The starting design was a 124-residue nanobody against Exodeoxyribonuclease X from Alicyclobacillus, gripping it mainly through CDR3 with help from CDR1. All structures and binding effects described here were computed, and none was measured.

Target sequence (possibly a single domain): MRIQDTRFVVLDTETTGLDPTIHRIVDISLVEVSKNGIRPLYQTLVNPQQTIPPEASEVHHITNRQVKDKPTWKEVWPTILTHIQDAVRVAHNAKFDRSFLPETHRPWICS

Starting nanobody: QVQLVESVGGLVQPGDSLRLSCAASGPTAGLYSIAWFRQVPGKEREFVSHISVDGTANYADSVEGRFTISRDSAKRTVYLQMNTLAPEDTAAYYCAALPFFGFGYLEEDAYDSWGQGTLVTVSS

The two are predicted to dock like this:
Amino acid sequence: MRIQDTRFVVLDTETTGLDPTIHRIVDISLVEVSKNGIRPLYQTLVNPQQTIPPEASEVHHITNRQVKDKPTWKEVWPTILTHIQDAVRVAHNAKFDRSFLPETHRPWICS
Amino acid sequence: QVQLVESVGGLVQPGDSLRLSCAASGPTAGLYSIAWFRQVPGKEREFVSHISVDGTANYADSVEGRFTISRDSAKRTVYLQMNTLAPEDTAAYYCAALPFFGFGYLEEDAYDSWGQGTLVTVSS
């Protein structure tokens, strides 16, 4: 497999807060990065099944009203898998990138 | 889509050690974080430990310092080393899989897949 044919996927999430023990995802976006540039793959709001605190909404501008009728993370995950299961590398944004990568070699992209 | 199989548990004495394993299979198994929960009959299932995809470990206060969770990515297996076992550690132990970026890892309803459970008994 040649490096220039390698498929990279970058994930960016927004959450109800920064504590992974209790906070949930409210937005996820995926982009493909390759020698041909950056291509959007998928984006969705996610129903976190909990209240979004005002502090979080001030950062990402996502409100409880916007997510109440959206799919939950469990419902979204199978679709996420279709985009990342054949990728050589998967990255999260700068804040979480190294904690969640299944592979350690990938370009960093901030949004 | 992830299948989880726990090792056989056991009957041990107070102060003994025991290691449990959780083998994950499926083409996307490497994209899940893994946790251990335990349940005493008649009580709610409680969190024991969690290990992220990158290997970051977290523990319940009741087991911190005694239990160690680790991950062998090549074998797709997560281990729970349980040292200094006490009678209060007697429970059915379950491994569970949480999708990549798994927030809410203390909460049972966040987990996609569960093993069948394995009994650990600590007696005198």

Residues are numbered sequentially along each chain, without an antibody numbering scheme. In CDR1, T28, L31 and Y32 met the target's helical residues W77, L81 and I84. In CDR3, F100 and F101 reached a hydrophobic patch around the target's L11, while residues 103 to 106 followed the target loop running from P20 to I25. The nanobody's E107 and D109 formed salt bridges with the target's R24.

The first step changed L to F at position 31, in CDR1, and with this mutation in place predicted binding rose. The leucine had reached only the target's I84, whereas the phenylalanine lay against W77, L81, I84, Q85 and P102. The broad ring probably covered this largely hydrophobic surface more fully. The variant became the current lead.

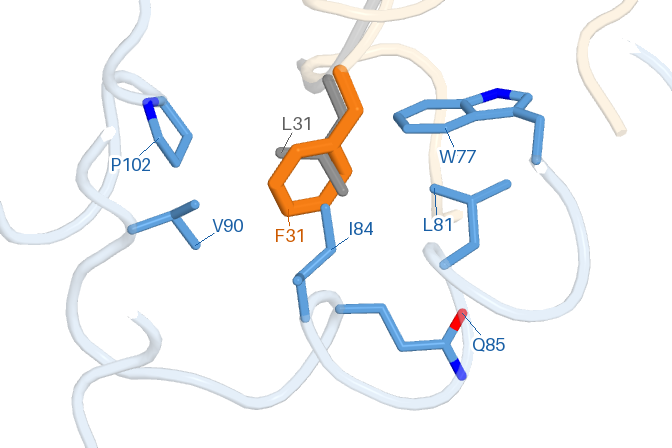
L to F at position 31 near target W77, L81, I84 and Q85, with the old side chain gray, the new one orange and target residues blue. The close-ups each come from a single predicted structure, whose polar contacts are dashed; some don't hold up in repeat predictions, and the text doesn't count them.

The joint effect of G to D at position 104 and Y to D at position 105 on predicted binding was strongly negative. These CDR3 residues had made backbone hydrogen bonds to the target loop, G104 with P20 and H23, and Y105 with P20 and T21. The variant could not be placed reliably on the target and was dropped. Adjacent negative charges may have suited this close fit poorly, but neither mutation could be blamed individually.

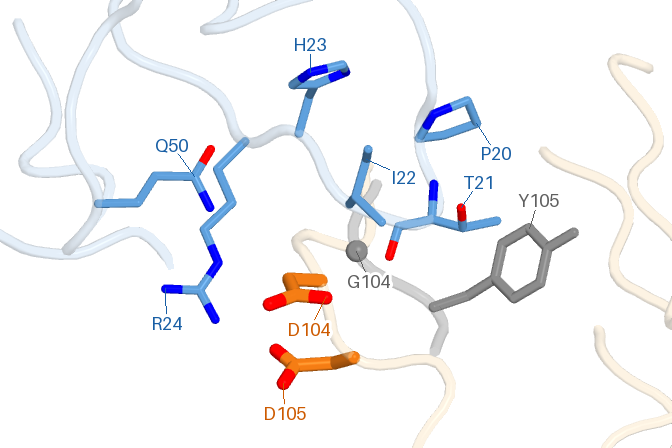
G to D at position 104 and Y to D at position 105, with target residues P20 to R24.

The variant with T to I at position 28 was predicted to keep roughly the affinity of the current lead. In CDR1, the threonine had touched the target's L81 and Q85, and the isoleucine kept only L81. Extra hydrophobicity seemed to add little here, and the threonine stayed.

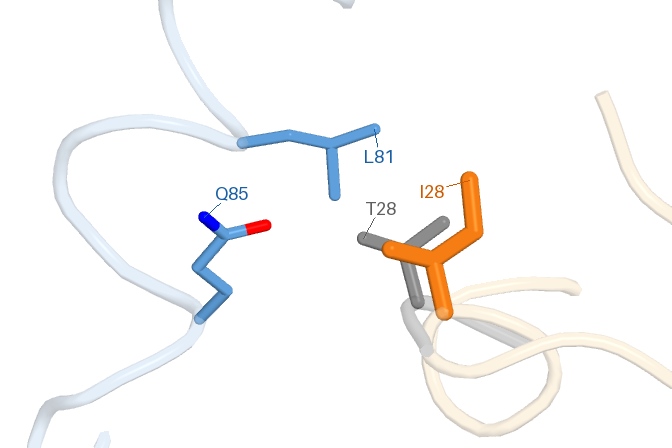
T to I at position 28, with target L81 and Q85.

With F to N at position 31 and Y to H at position 105, computed binding fell sharply. No dependable pose emerged, and the pair was discarded. Asparagine put a small polar group where a ring had covered the target's helical patch, while histidine altered the side chain resting on its P20 and T21. Either or both could have caused the loss.

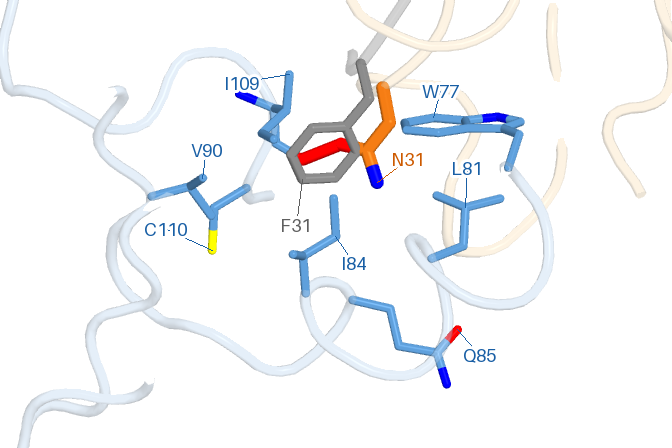
F to N at position 31, with target W77, L81, I84 and Q85.

The modelled effect of D to V at position 54 together with G to R at position 104 was also strongly negative. D54, in CDR2, had touched the target's S99, and G104 had bonded to the backbone of its P20 and H23. The variant had no trustworthy pose to inspect and was set aside. A long, positive arginine close to the target's R24 was a plausible problem, though the valine may have contributed.

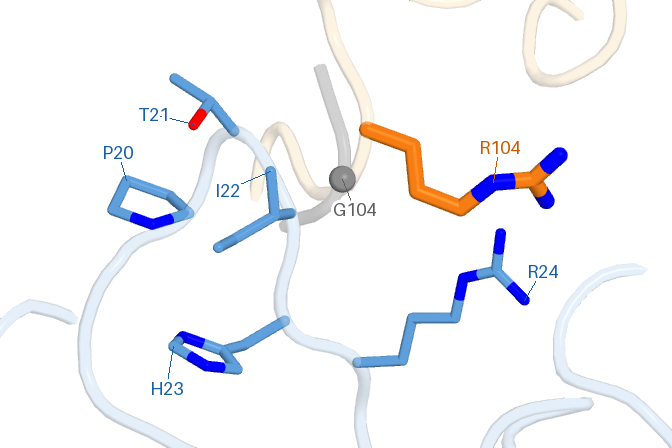
G to R at position 104, with target residues P20 to R24.

The variant with F to L at position 103 was predicted to gain affinity. At this CDR3 position, leucine preserved the phenylalanine's contacts with the target's T15, P20, H23 and I25 and added R24. A smaller, more flexible hydrophobic side chain may have fitted the loop better, even though the nanobody's F101 lost touch with the target's T13, I25 and I28. This became the current lead.

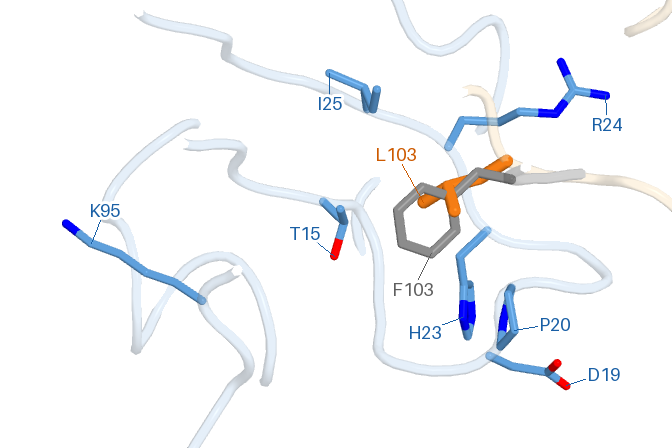
F to L at position 103, with target T15, P20, H23, R24 and I25.

With E to Q at position 107, also in CDR3, predicted binding improved. The glutamate, despite its salt bridge in the starting design, by now only grazed the target's T21, I22 and R24. Glutamine rested against I22 and hydrogen-bonded to both the I22 backbone and R24. An amide can donate as well as accept hydrogen bonds, which may have suited this spot better than a charge did. The mutation was carried forward.

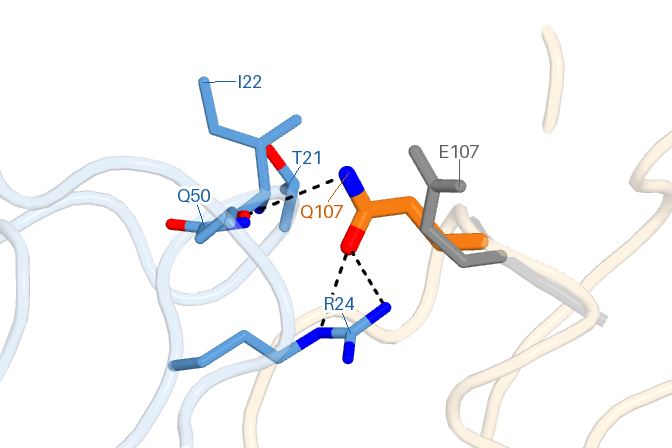
E to Q at position 107, with target T21, I22 and R24.

The computed effect of D to W at position 54 plus G to Q at position 104 was strongly negative. The aspartate had by then no stable contact, and tryptophan reached the target's R98, S99, F100 and W108. However, the pose shifted. Q104 touched the target's R24 and kept the backbone bond to P20 but lost the one to H23, and the nanobody's Y105 lost its own bond to P20. The new CDR2 contacts apparently could not offset the disturbed loop pairing, whichever mutation caused it, so neither was kept.

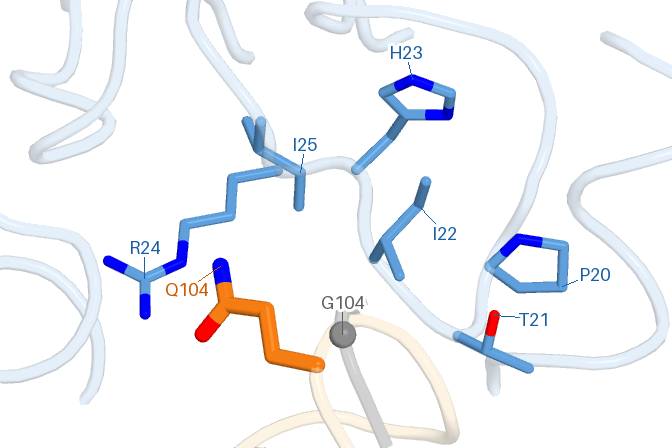
G to Q at position 104, with target residues P20 to I25.

The variant with F to E at position 100 was expected to gain affinity. This CDR3 phenylalanine had started with broad hydrophobic contacts but in the current lead touched only the target's W77. Glutamate merely brushed W73 and W77, and the nanobody's F101 lost contact with the target's V90. The contacts did not explain the improvement. The variant became the current lead.

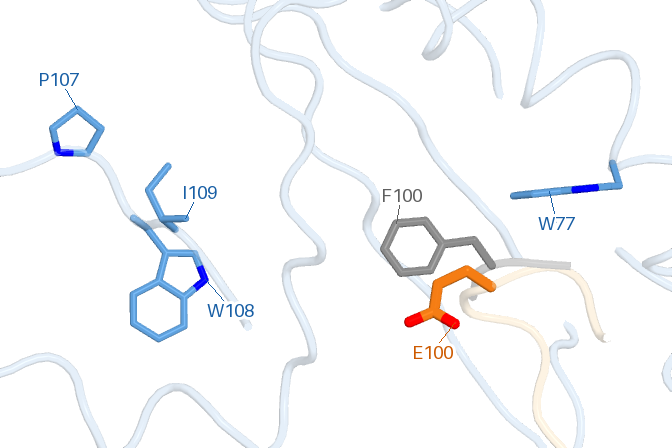
F to E at position 100, with target W77, P107, W108 and I109.

With L to G at position 106 and Y to A at position 111, modelled binding rose. Glycine gave up the leucine's side-chain contact with the target's T21 but kept the backbone bond. Alanine made a backbone hydrogen bond to the target's K74, which the tyrosine had only skimmed. Elsewhere in CDR3, E100 and G102 gained backbone hydrogen bonds to the target's W73 and I25 respectively, while Y105 lost its bond to T21 and Q107 its bond to I22. Removing bulk may have let CDR3 settle differently, though the two mutations could not be credited separately. Both were retained.

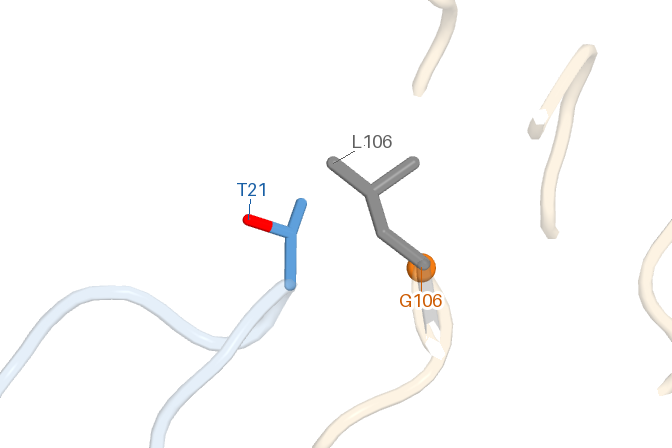
L to G at position 106, with target T21.

The effect of F to I at position 31 on predicted binding was negative. Where the ring had spanned the target's W77, L81, I84 and Q85, isoleucine touched only L81. Together with the earlier leucine, this suggested that the site needed reach and a broad face as well as hydrophobicity. The phenylalanine stayed.

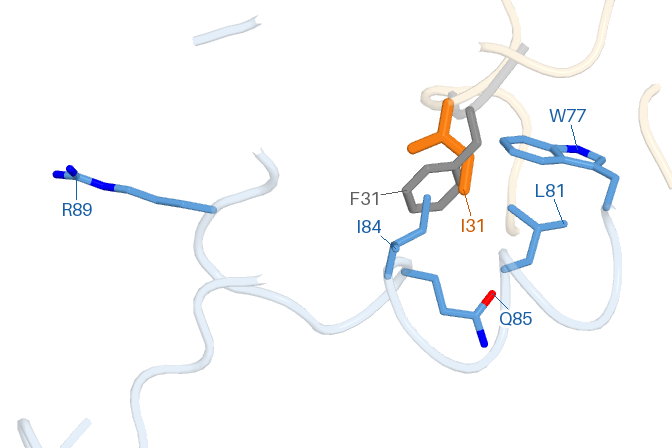
F to I at position 31, with target W77, L81, I84 and Q85.

The variant with G to D at position 104 and D to P at position 112 was predicted to lose much of its affinity. G104 had been bonded to the target's P20 and H23, whereas D112, late in CDR3, had only a marginal contact with its K74. The pose became uncertain and the pair was rejected. Losing the glycine was the likelier cause, although proline could also have distorted CDR3.

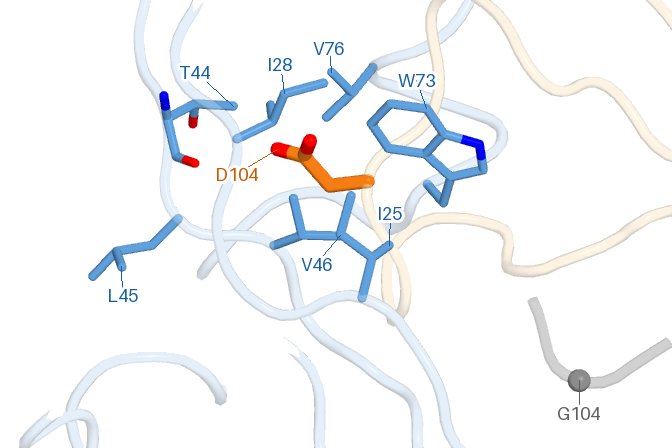
G to D at position 104, with the variant laid onto the earlier design's pose and target I25, I28, V46 and W73 drawn.

With Y to F at position 105, computed binding stayed about level. Phenylalanine reproduced the tyrosine's backbone bond to the target's P20 and its contacts with P20 and T21. The hydroxyl therefore appeared dispensable, but removing it offered no advantage, and the current lead was unchanged.

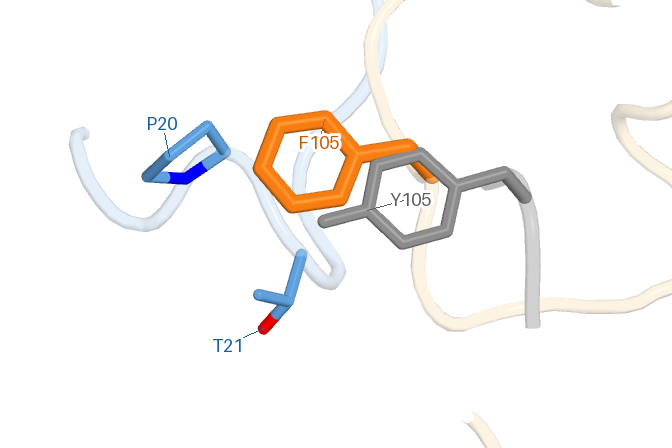
Y to F at position 105, with target P20 and T21.

The predicted effect of F to W at position 101 was roughly neutral. The phenylalanine touched the target's L11 and W73, and tryptophan extended this to W77, I84, V90 and H92. The patch evidently had room for a larger ring, but the contacts did not show why filling it brought no benefit. F101 was retained.

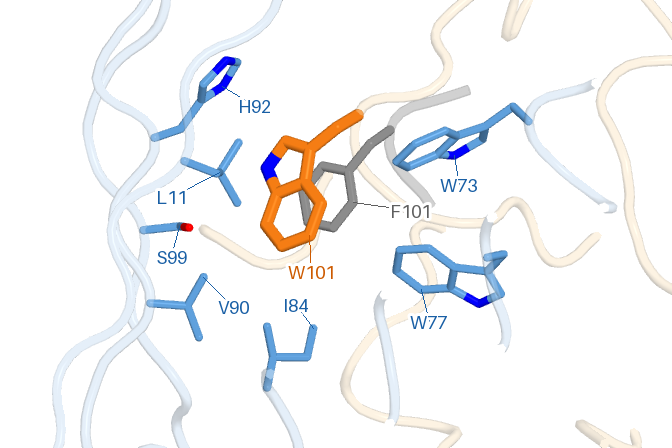
F to W at position 101, with target L11, W73, W77, I84, V90 and H92.

The variant with G to P at position 106 was predicted to suffer a large loss of affinity. Both glycine and the original leucine had made a backbone hydrogen bond to the target's T21, but proline made no lasting contact. Its rigid ring and lack of a backbone NH probably disrupted the pairing. The nanobody's L103 also lost the target's P20, and F31 and Y32 lost interactions with its W77, with only scattered gains elsewhere. The glycine stayed.

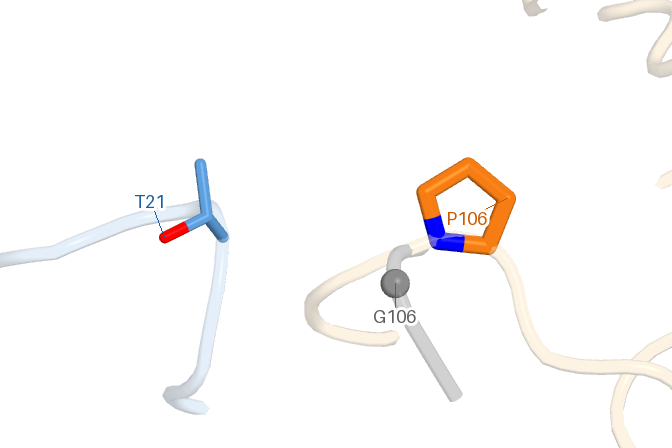
G to P at position 106, with target T21.

With G to L at position 30, expected binding was essentially unchanged. Neither residue at this CDR1 position made consistent contact with the target, so the added side chain seemed to have nothing to engage. It was not adopted.

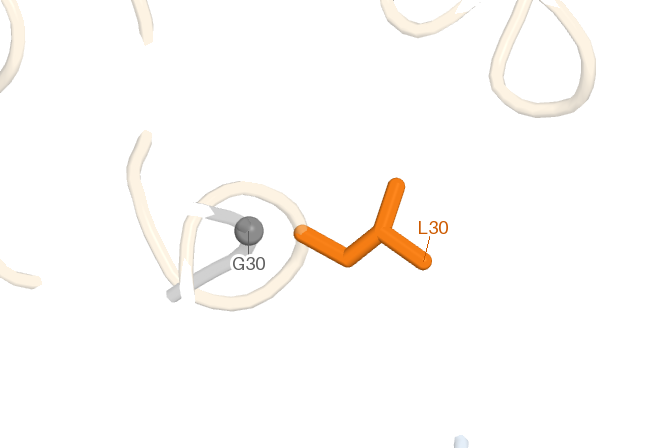
G to L at position 30, with no target residue close enough to be drawn.

The effect of G to E at position 102 on modelled binding was negative. This CDR3 glycine had made a backbone hydrogen bond to the target's I25, and glutamate lay against W73 instead. The pose shifted and the nanobody's E100 lost its backbone bond to W73, although L103 gained contact with the target's R24 and I25. The side chain probably prevented the close approach that glycine allowed, and it was not kept.

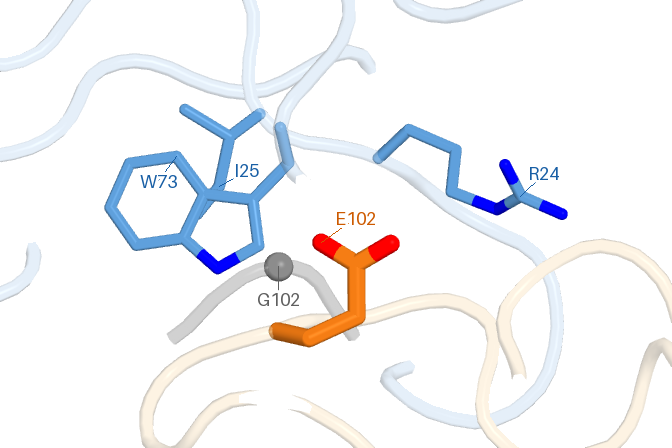
G to E at position 102, with target R24, I25 and W73.

The best design overall combined L to F at position 31, F to E at position 100, F to L at position 103, L to G at position 106, E to Q at position 107 and Y to A at position 111. It was predicted to bind far better than the starting design, and its interface was modelled with confidence.

Final nanobody: QVQLVESVGGLVQPGDSLRLSCAASGPTAGFYSIAWFRQVPGKEREFVSHISVDGTANYADSVEGRFTISRDSAKRTVYLQMNTLAPEDTAAYYCAALPEFGLGYGQEDAADSWGQGTLVTVSS

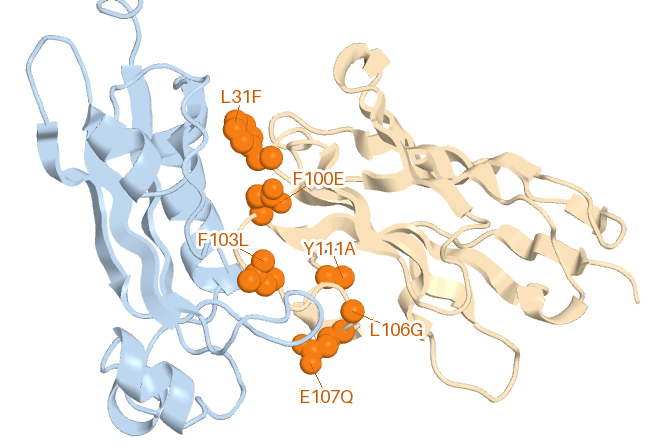
The whole final complex, with the target pale blue, the nanobody pale orange and side chains that differ from the start shown as orange spheres.

For this target, the predictions favored a CDR3 whose backbone paired closely with the loop from P20 to I25. That meant glycine at nanobody positions 102 and 104, leucine rather than phenylalanine at 103, and tyrosine or phenylalanine at 105. Glycine at 106 and alanine at 111 were favored as a pair. Q107 and D109 provided polar partners for the target's R24, and the backbone at 109 and 111 bonded to its K74.

On the hydrophobic side, the predictions favored phenylalanine at nanobody position 31, spanning the target's W77, L81, I84 and Q85, with Y32 and P99 also against W77. Either phenylalanine or tryptophan served at 101, facing the target's L11 and W73, while position 100 did better with glutamate than with a ring. Extra hydrophobic bulk at 28 or 30 brought no predicted gain. The changes to avoid were smaller side chains at 31, glutamate at 102, proline at 106 and probably any replacement of G104, which accompanied a large predicted loss each time but was never tested alone.